Nanobody mutations against a Micromonospora anti-sigma factor antagonist

The target, an anti-sigma factor antagonist from Micromonospora: MGQHSDRFHVEITVGDQVVDVRAVGEIDIATVGSFRAALWAAPARPLLRLDLSGVRVLSAAAVRTLIAAHLRVRARGGELVLVDPDPVVARVLRAAGLHRVLPVRQSATVATAGVTELVPA

The starting nanobody, numbered sequentially rather than by an antibody scheme: EVQLVESGGGLVQAGGSLRLSCAASGFTIDDRRTYWYRQAPGKEREWVAAIRPDGSTNYADSVKGRFTISRDNSKNTVYLQMNSLKPEDTAVYYCNVAKIEFYVIGESYWGQGTQVTVSS

Modelled complex:
Amino acid sequence: MGQHSDRFHVEITVGDQVVDVRAVGEIDIATVGSFRAALWAAPARPLLRLDLSGVRVLSAAAVRTLIAAHLRVRARGGELVLVDPDPVVARVLRAAGLHRVLPVRQSATVATAGVTELVPA
Amino acid sequence: EVQLVESGGGLVQAGGSLRLSCAASGFTIDDRRTYWYRQAPGKEREWVAAIRPDGSTNYADSVKGRFTISRDNSKNTVYLQMNSLKPEDTAVYYCNVAKIEFYVIGESYWGQGTQVTVSS
Repeated sequence: MGQHSDRFHVEITVGDQVVDVRAVGEIDIATVGSFRAALWAAPARPLLRLDLSGVRVLSAAAVRTLIAAHLRVRARGGELVLVDPDPVVARVLRAAGLHRVLPVRQSATVATAGVTELVPA
Repeated sequence: EVQLVESGGGLVQAGGSLRLSCAASGFTIDDRRTYWYRQAPGKEREWVAAIRPDGSTNYADSVKGRFTISRDNSKNTVYLQMNSLKPEDTAVYYCNVAKIEFYVIGESYWGQGTQVTVSS
């Protein structure tokens, strides 16, 4: 519990319009419970941005969690967007067909707030 | 001038009804999402209801079946019909109108809030 930051952790920032969730590490059968708990703890906002740039492993269990999170976010009036997966994680997302269900974007540097022209999937 | 004004709050007995209005001027609401939030004293702001540009709606579990969000584009106004009110619905209610384009939050406006008090 207290010292597993190298394996997996989540950072959540709650704004008025956006909840930013940054996932770091490996999301597999051993860690997916923590991943789900963090996503479910996020309050409802118009946009939930899940930053995957620090994710090294995305398992099939994590993919199922993302599908469930997508449905839950939409049921709460919002949209889930996946941001900046590395090429390996992006390939897992495409193979699972997630790009057809919810947006997967790459960020680009912009002058305001560091957010971001999004590249279409 | 851009304004978003809530009205319709007040004191009501448990089991009663109120209709809140969120009237916009200076911009149109038809291509924007409208959210209702509420905040009770000492608590965090919680989401209540949403309506999307296509007219689809979503509700928090705590209000589902009792509250109805609707939009009248000709009056540039969003409504929250609140039925079967309970003391736990007591809060300041805020509307938020936001444009979401390509998964980026564009212009976002908040009303000043309207107090709803439900006596037991």

All structures and changes in binding here come from computation, not experiment.

Trial 1. In the nanobody's CDR1, R33 forms a salt bridge with E79 on a target strand. What does R33Y do?

Prediction: The variant outperforms the starting design in silico, and Y33 is kept. The tyrosine lies against target E79 and hydrogen bonds to it, while a salt bridge from binder R45 to target D16 disappears. A rigid ring with a hydroxyl may fit here better than a flexible, charged chain.

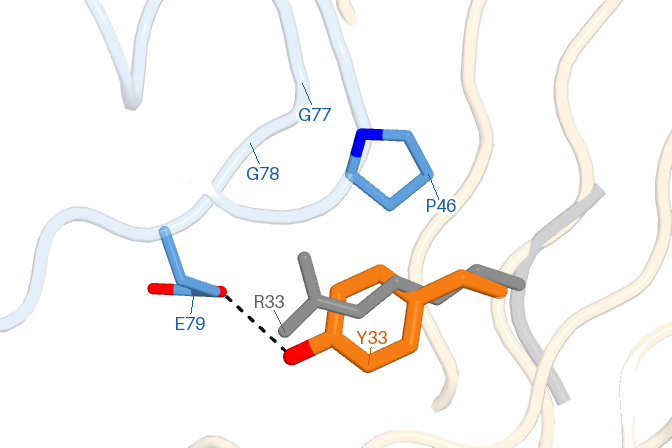
R33Y near target P46, G77, G78 and E79, with the old side chain gray, the new one orange and target residues blue. Dashes in these pictures mark polar contacts in a single prediction; the description keeps to bonds found in a majority of the models.

Trial 2. V104 in CDR3 rests against target L118. How does the larger side chain of V104I fare?

Prediction: It ranks about the same, so V104 stays. I104 only grazes target L47, and binder W110 gains a hydrogen bond to target Q17. The gains and losses may cancel.

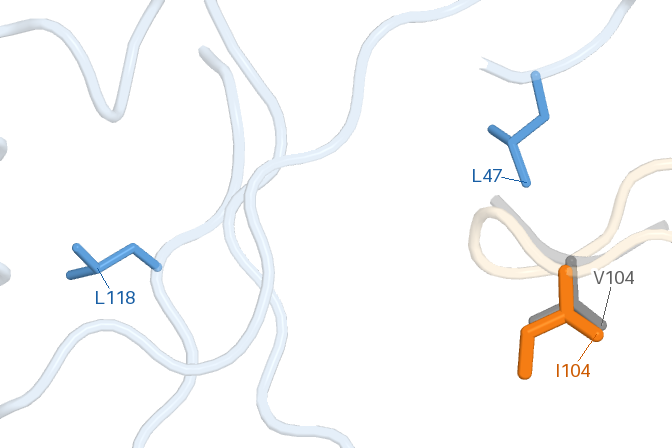
V104I beside target L47 and L118.

Trial 3. Binder V104 touches target L118, and S108, also in CDR3, hydrogen bonds to Q17 in a target loop. What follows from V104I+S108A?

Prediction: Predicted affinity increases, and both mutations carry forward. I104 now meets target E117 and L118, and A108 sits against Q17. Since V104I alone made little difference, the gain seems to need the alanine, whose methyl may suit this spot better than a hydroxyl.

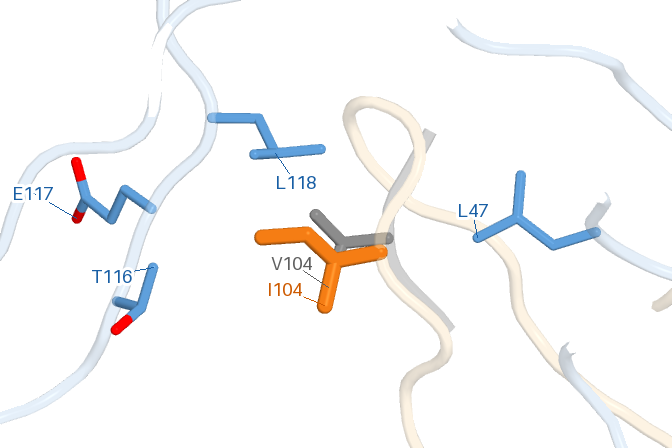
V104I among target L47, T116, E117 and L118.

Trial 4. I105 in CDR3 contacts target Q17, V18 and L47. What happens when I105V trims it by one carbon?

Prediction: The variant ranks higher and becomes the best design so far. V105 keeps target Q17 and V18 but releases L47, which binder Y103 now reaches, while binder Y33 gains target P46. The smaller residue may let these rings settle closer.

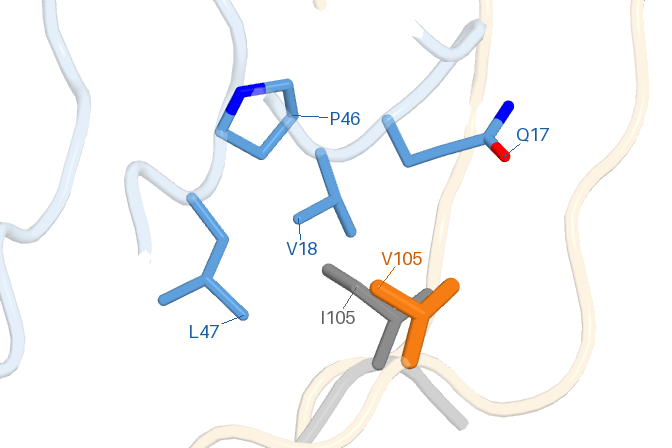
I105V with target Q17, V18, P46 and L47.

Trial 5. In CDR3, N96 hydrogen bonds to target Q17, and F102 just brushes target L118. How does N96Y+F102V compare?

Prediction: The pair is disfavored by the calculation and dropped. Y96 lies against target Q17 and P46, and V102 against P103 and R105. The hydrogen bond to Q17 is gone, however, and binder Y33 and Y35 lose contacts along the target's A44 to P46 loop. A bulky ring at 96 may disturb that fit, though either mutation could be responsible.

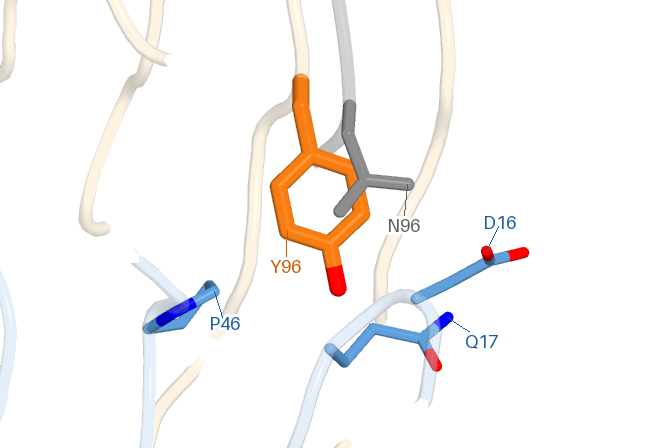
N96Y near target D16, Q17 and P46.

Trial 6. A98 in CDR3 touches target Q17. What is the effect of A98V?

Prediction: Predicted affinity is essentially unchanged, and A98 remains. V98 touches target P46 instead, and binder V105 reaches L47, while binder Y33 and Y35 give up the same loop contacts as in trial 5. Those losses alone therefore need not lower a design's rank.

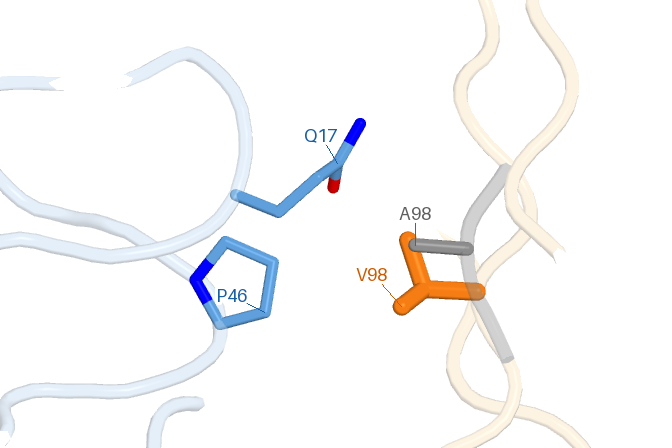
A98V beside target Q17 and P46.

Trial 7. R52 in CDR2 forms a salt bridge with target E79, lies on G77 and hydrogen bonds to the backbone of R74 and G78, although R74's positive charge is close by. What does R52T bring?

Prediction: The variant is predicted to bind far more weakly, so R52 stays. T52 scarcely reaches target G77, and new hydrogen bonds from binder Y103 to target R49 and E79 do not compensate. Arginine's reach and bonding at the end of the target helix probably outweigh any repulsion from R74.

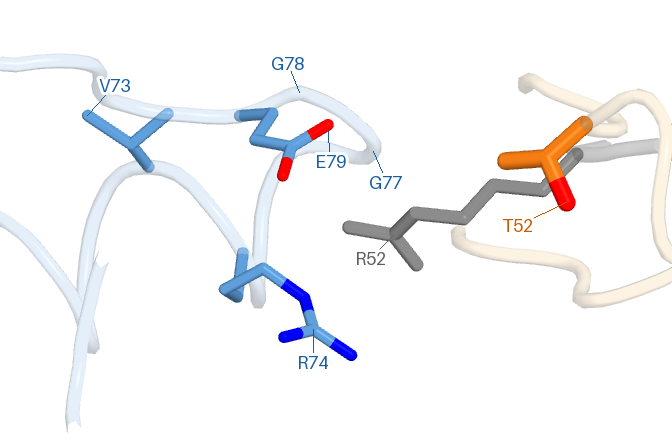
R52T with target V73, R74, G77, G78 and E79.

Trial 8. Within CDR3, I100 contacts target P46 and L47, while Y103 spans target L47, V81, P103 and R105. Where does I100R+Y103F rank?

Prediction: It ranks far lower and is set aside. The nanobody shifts, with R100 forming a salt bridge to target E117, while F103 retains the tyrosine's partners and adds E79. Losing the nonpolar contact of I100 is a plausible cause, but the two mutations are not tested separately.

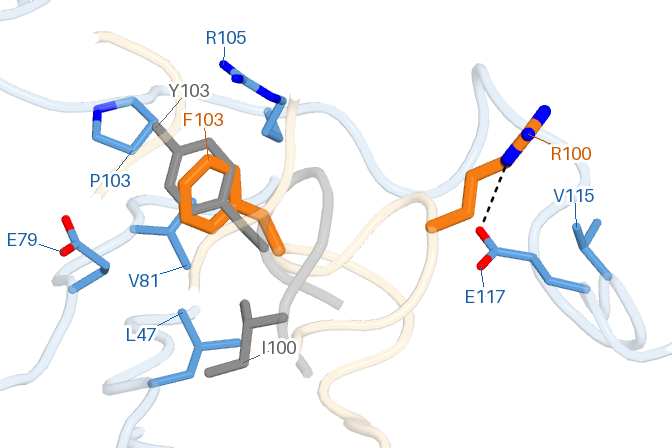
I100R+Y103F among target L47, E79, V81, P103, R105, V115 and E117.

Trial 9. Binder Y103 lies across target L47, V81, P103 and R105. What comes of Y103H?

Prediction: Histidine underperforms in silico, and Y103 is retained. H103 touches target V81 and L118 and hydrogen bonds to the L118 backbone, but leaves L47, P103 and R105. The smaller, more polar ring likely covers this largely nonpolar patch less well.

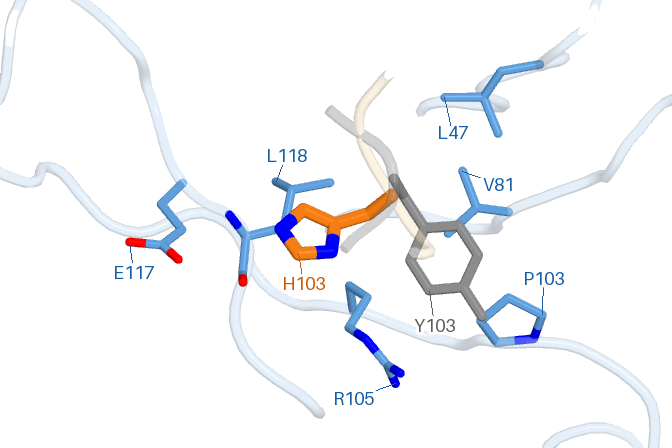
Y103H near target L47, V81, P103, R105, E117 and L118.

Trial 10. Binder N96 hydrogen bonds to target Q17, and binder V105 rests on Q17 and V18. How does N96L+V105Y fare?

Prediction: Predicted affinity decreases sharply, and neither mutation is kept. L96 touches target P46, but its side chain cannot hydrogen bond, and Y105 reaches only the partners valine already had. The lost bond, excess bulk at 105, or both may account for the result.

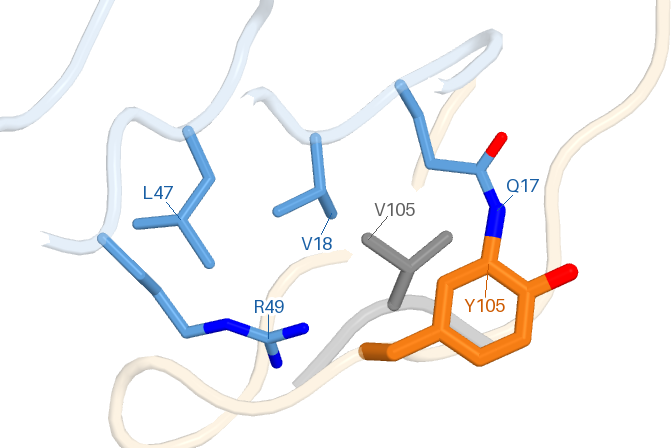
V105Y beside target Q17, V18, L47 and R49.

Trial 11. Binder Y33 touches target P46 and hydrogen bonds to E79, while binder I100 contacts P46 and L47. What happens with Y33R+I100M?

Prediction: The calculation strongly disfavors the pair, which is dropped. No reliable bound arrangement emerges, so there are no new contacts to interpret. Trial 1 suggests that restoring arginine contributes, but methionine's share is unknown.

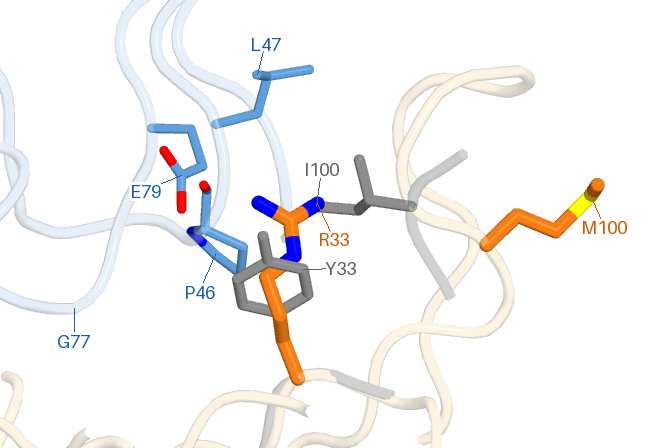
Y33R+I100M overlaid on the earlier design's pose, with target P46, L47, G77 and E79.

Trial 12. N58 in CDR2 lies along target A75, R76 and G77 and hydrogen bonds to the A75 backbone, while binder I100 covers target P46 and L47. What does N58L+I100R do?

Prediction: It ranks far below the best design so far and is discarded. The nanobody's placement is too uncertain to assign contacts. Leucine cannot replace the amide's hydrogen bond, and arginine brings charge to a nonpolar site, so either could be costly.

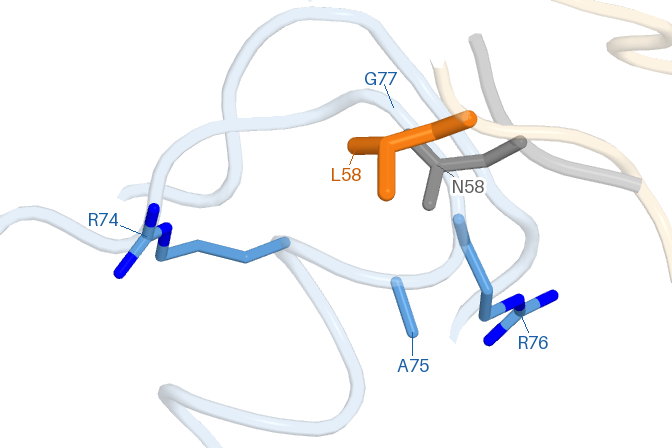
N58L near target R74, A75, R76 and G77.

Trial 13. Binder A108 sits against target Q17. What results when A108S restores the original serine?

Prediction: This variant is predicted to bind much more weakly, so A108 stays. S108 touches target Q17 and hydrogen bonds to it, while binder Y33 and Y35 lose loop contacts. Those same losses were tolerated in trial 6, so the contacts do not explain the size of the drop. The preference for alanine does agree with trial 3.

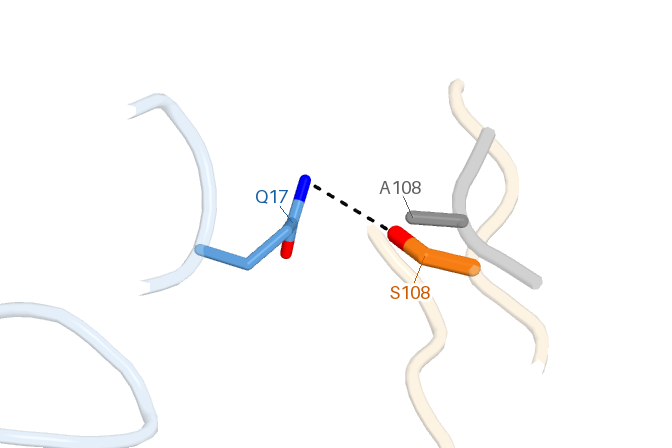
A108S beside target Q17.

Trial 14. Binder Y33 and R52 both engage target E79, with Y33 also touching P46 and R52 bonding to the backbone of R74 and G78. How does Y33N+R52T compare?

Prediction: It underperforms by a wide margin in silico and is not kept. Neither new residue holds a lasting contact with the target, probably because both are too short. R52T was already very costly alone, so the effect of Y33N is unclear.

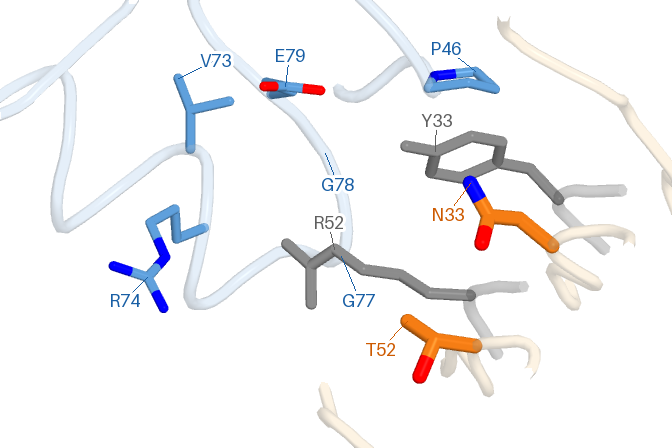
Y33N+R52T among target P46, V73, R74, G77, G78 and E79.

Trial 15. Binder R52 pairs with target E79, lies on G77 and bonds to the nearby backbone. What is the effect of R52S?

Prediction: Predicted affinity decreases steeply, and R52 remains. S52 makes no consistent contact, although the backbone of binder Y103 gains a hydrogen bond to target R49. Like threonine, serine apparently lacks the length and charge to replace arginine.

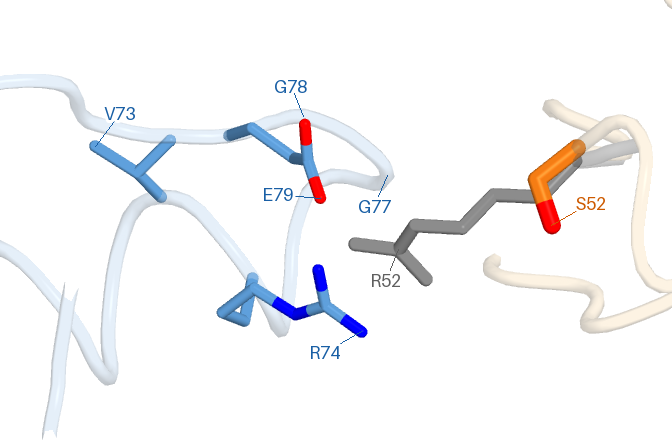
R52S with target V73, R74, G77, G78 and E79.

The best design overall comes from trial 4. It carries R33Y+V104I+I105V+S108A and ranks far above the starting nanobody, with a confidently predicted interface.

Its sequence: EVQLVESGGGLVQAGGSLRLSCAASGFTIDDRYTYWYRQAPGKEREWVAAIRPDGSTNYADSVKGRFTISRDNSKNTVYLQMNSLKPEDTAVYYCNVAKIEFYIVGEAYWGQGTQVTVSS

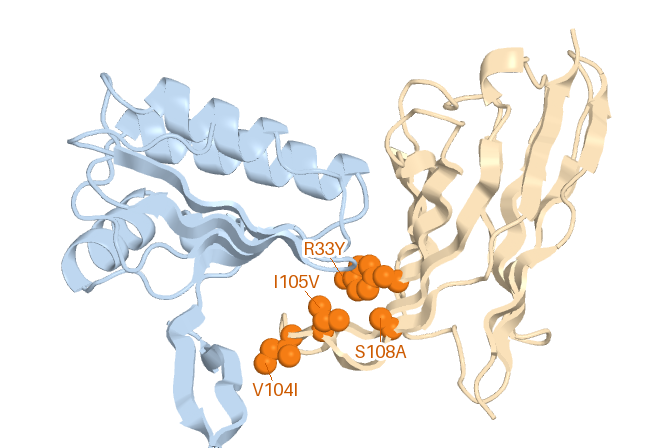
The final complex, with the target pale blue, the nanobody pale orange and the side chains that differ from the start as orange spheres.

Around the target's helix end and E79, the predictions favor a long, positive arginine at binder position 52 and a tyrosine at 33 that reaches both E79 and P46. Binder Y35, Y37 and N58 add hydrogen bonds to the target backbone, and W47 rests on target A44 and R76, though none of these four is tested alone. Across target P46, L47, V81 and P103, the favored design places a nonpolar isoleucine at 100 and a broad aromatic ring at 103. Valine and isoleucine appear comparable at 104.

Near target Q17, the predictions favor compact side chains: valine at 105, alanine at 108, alanine or valine at 98, and probably a hydrogen-bonding asparagine at 96. They argue against short residues at 52, histidine at 103 and serine at 108. With less certainty, because these mutations come in pairs, they also disfavor arginine at 100, leucine at 58 and bulky residues at 96 or 105.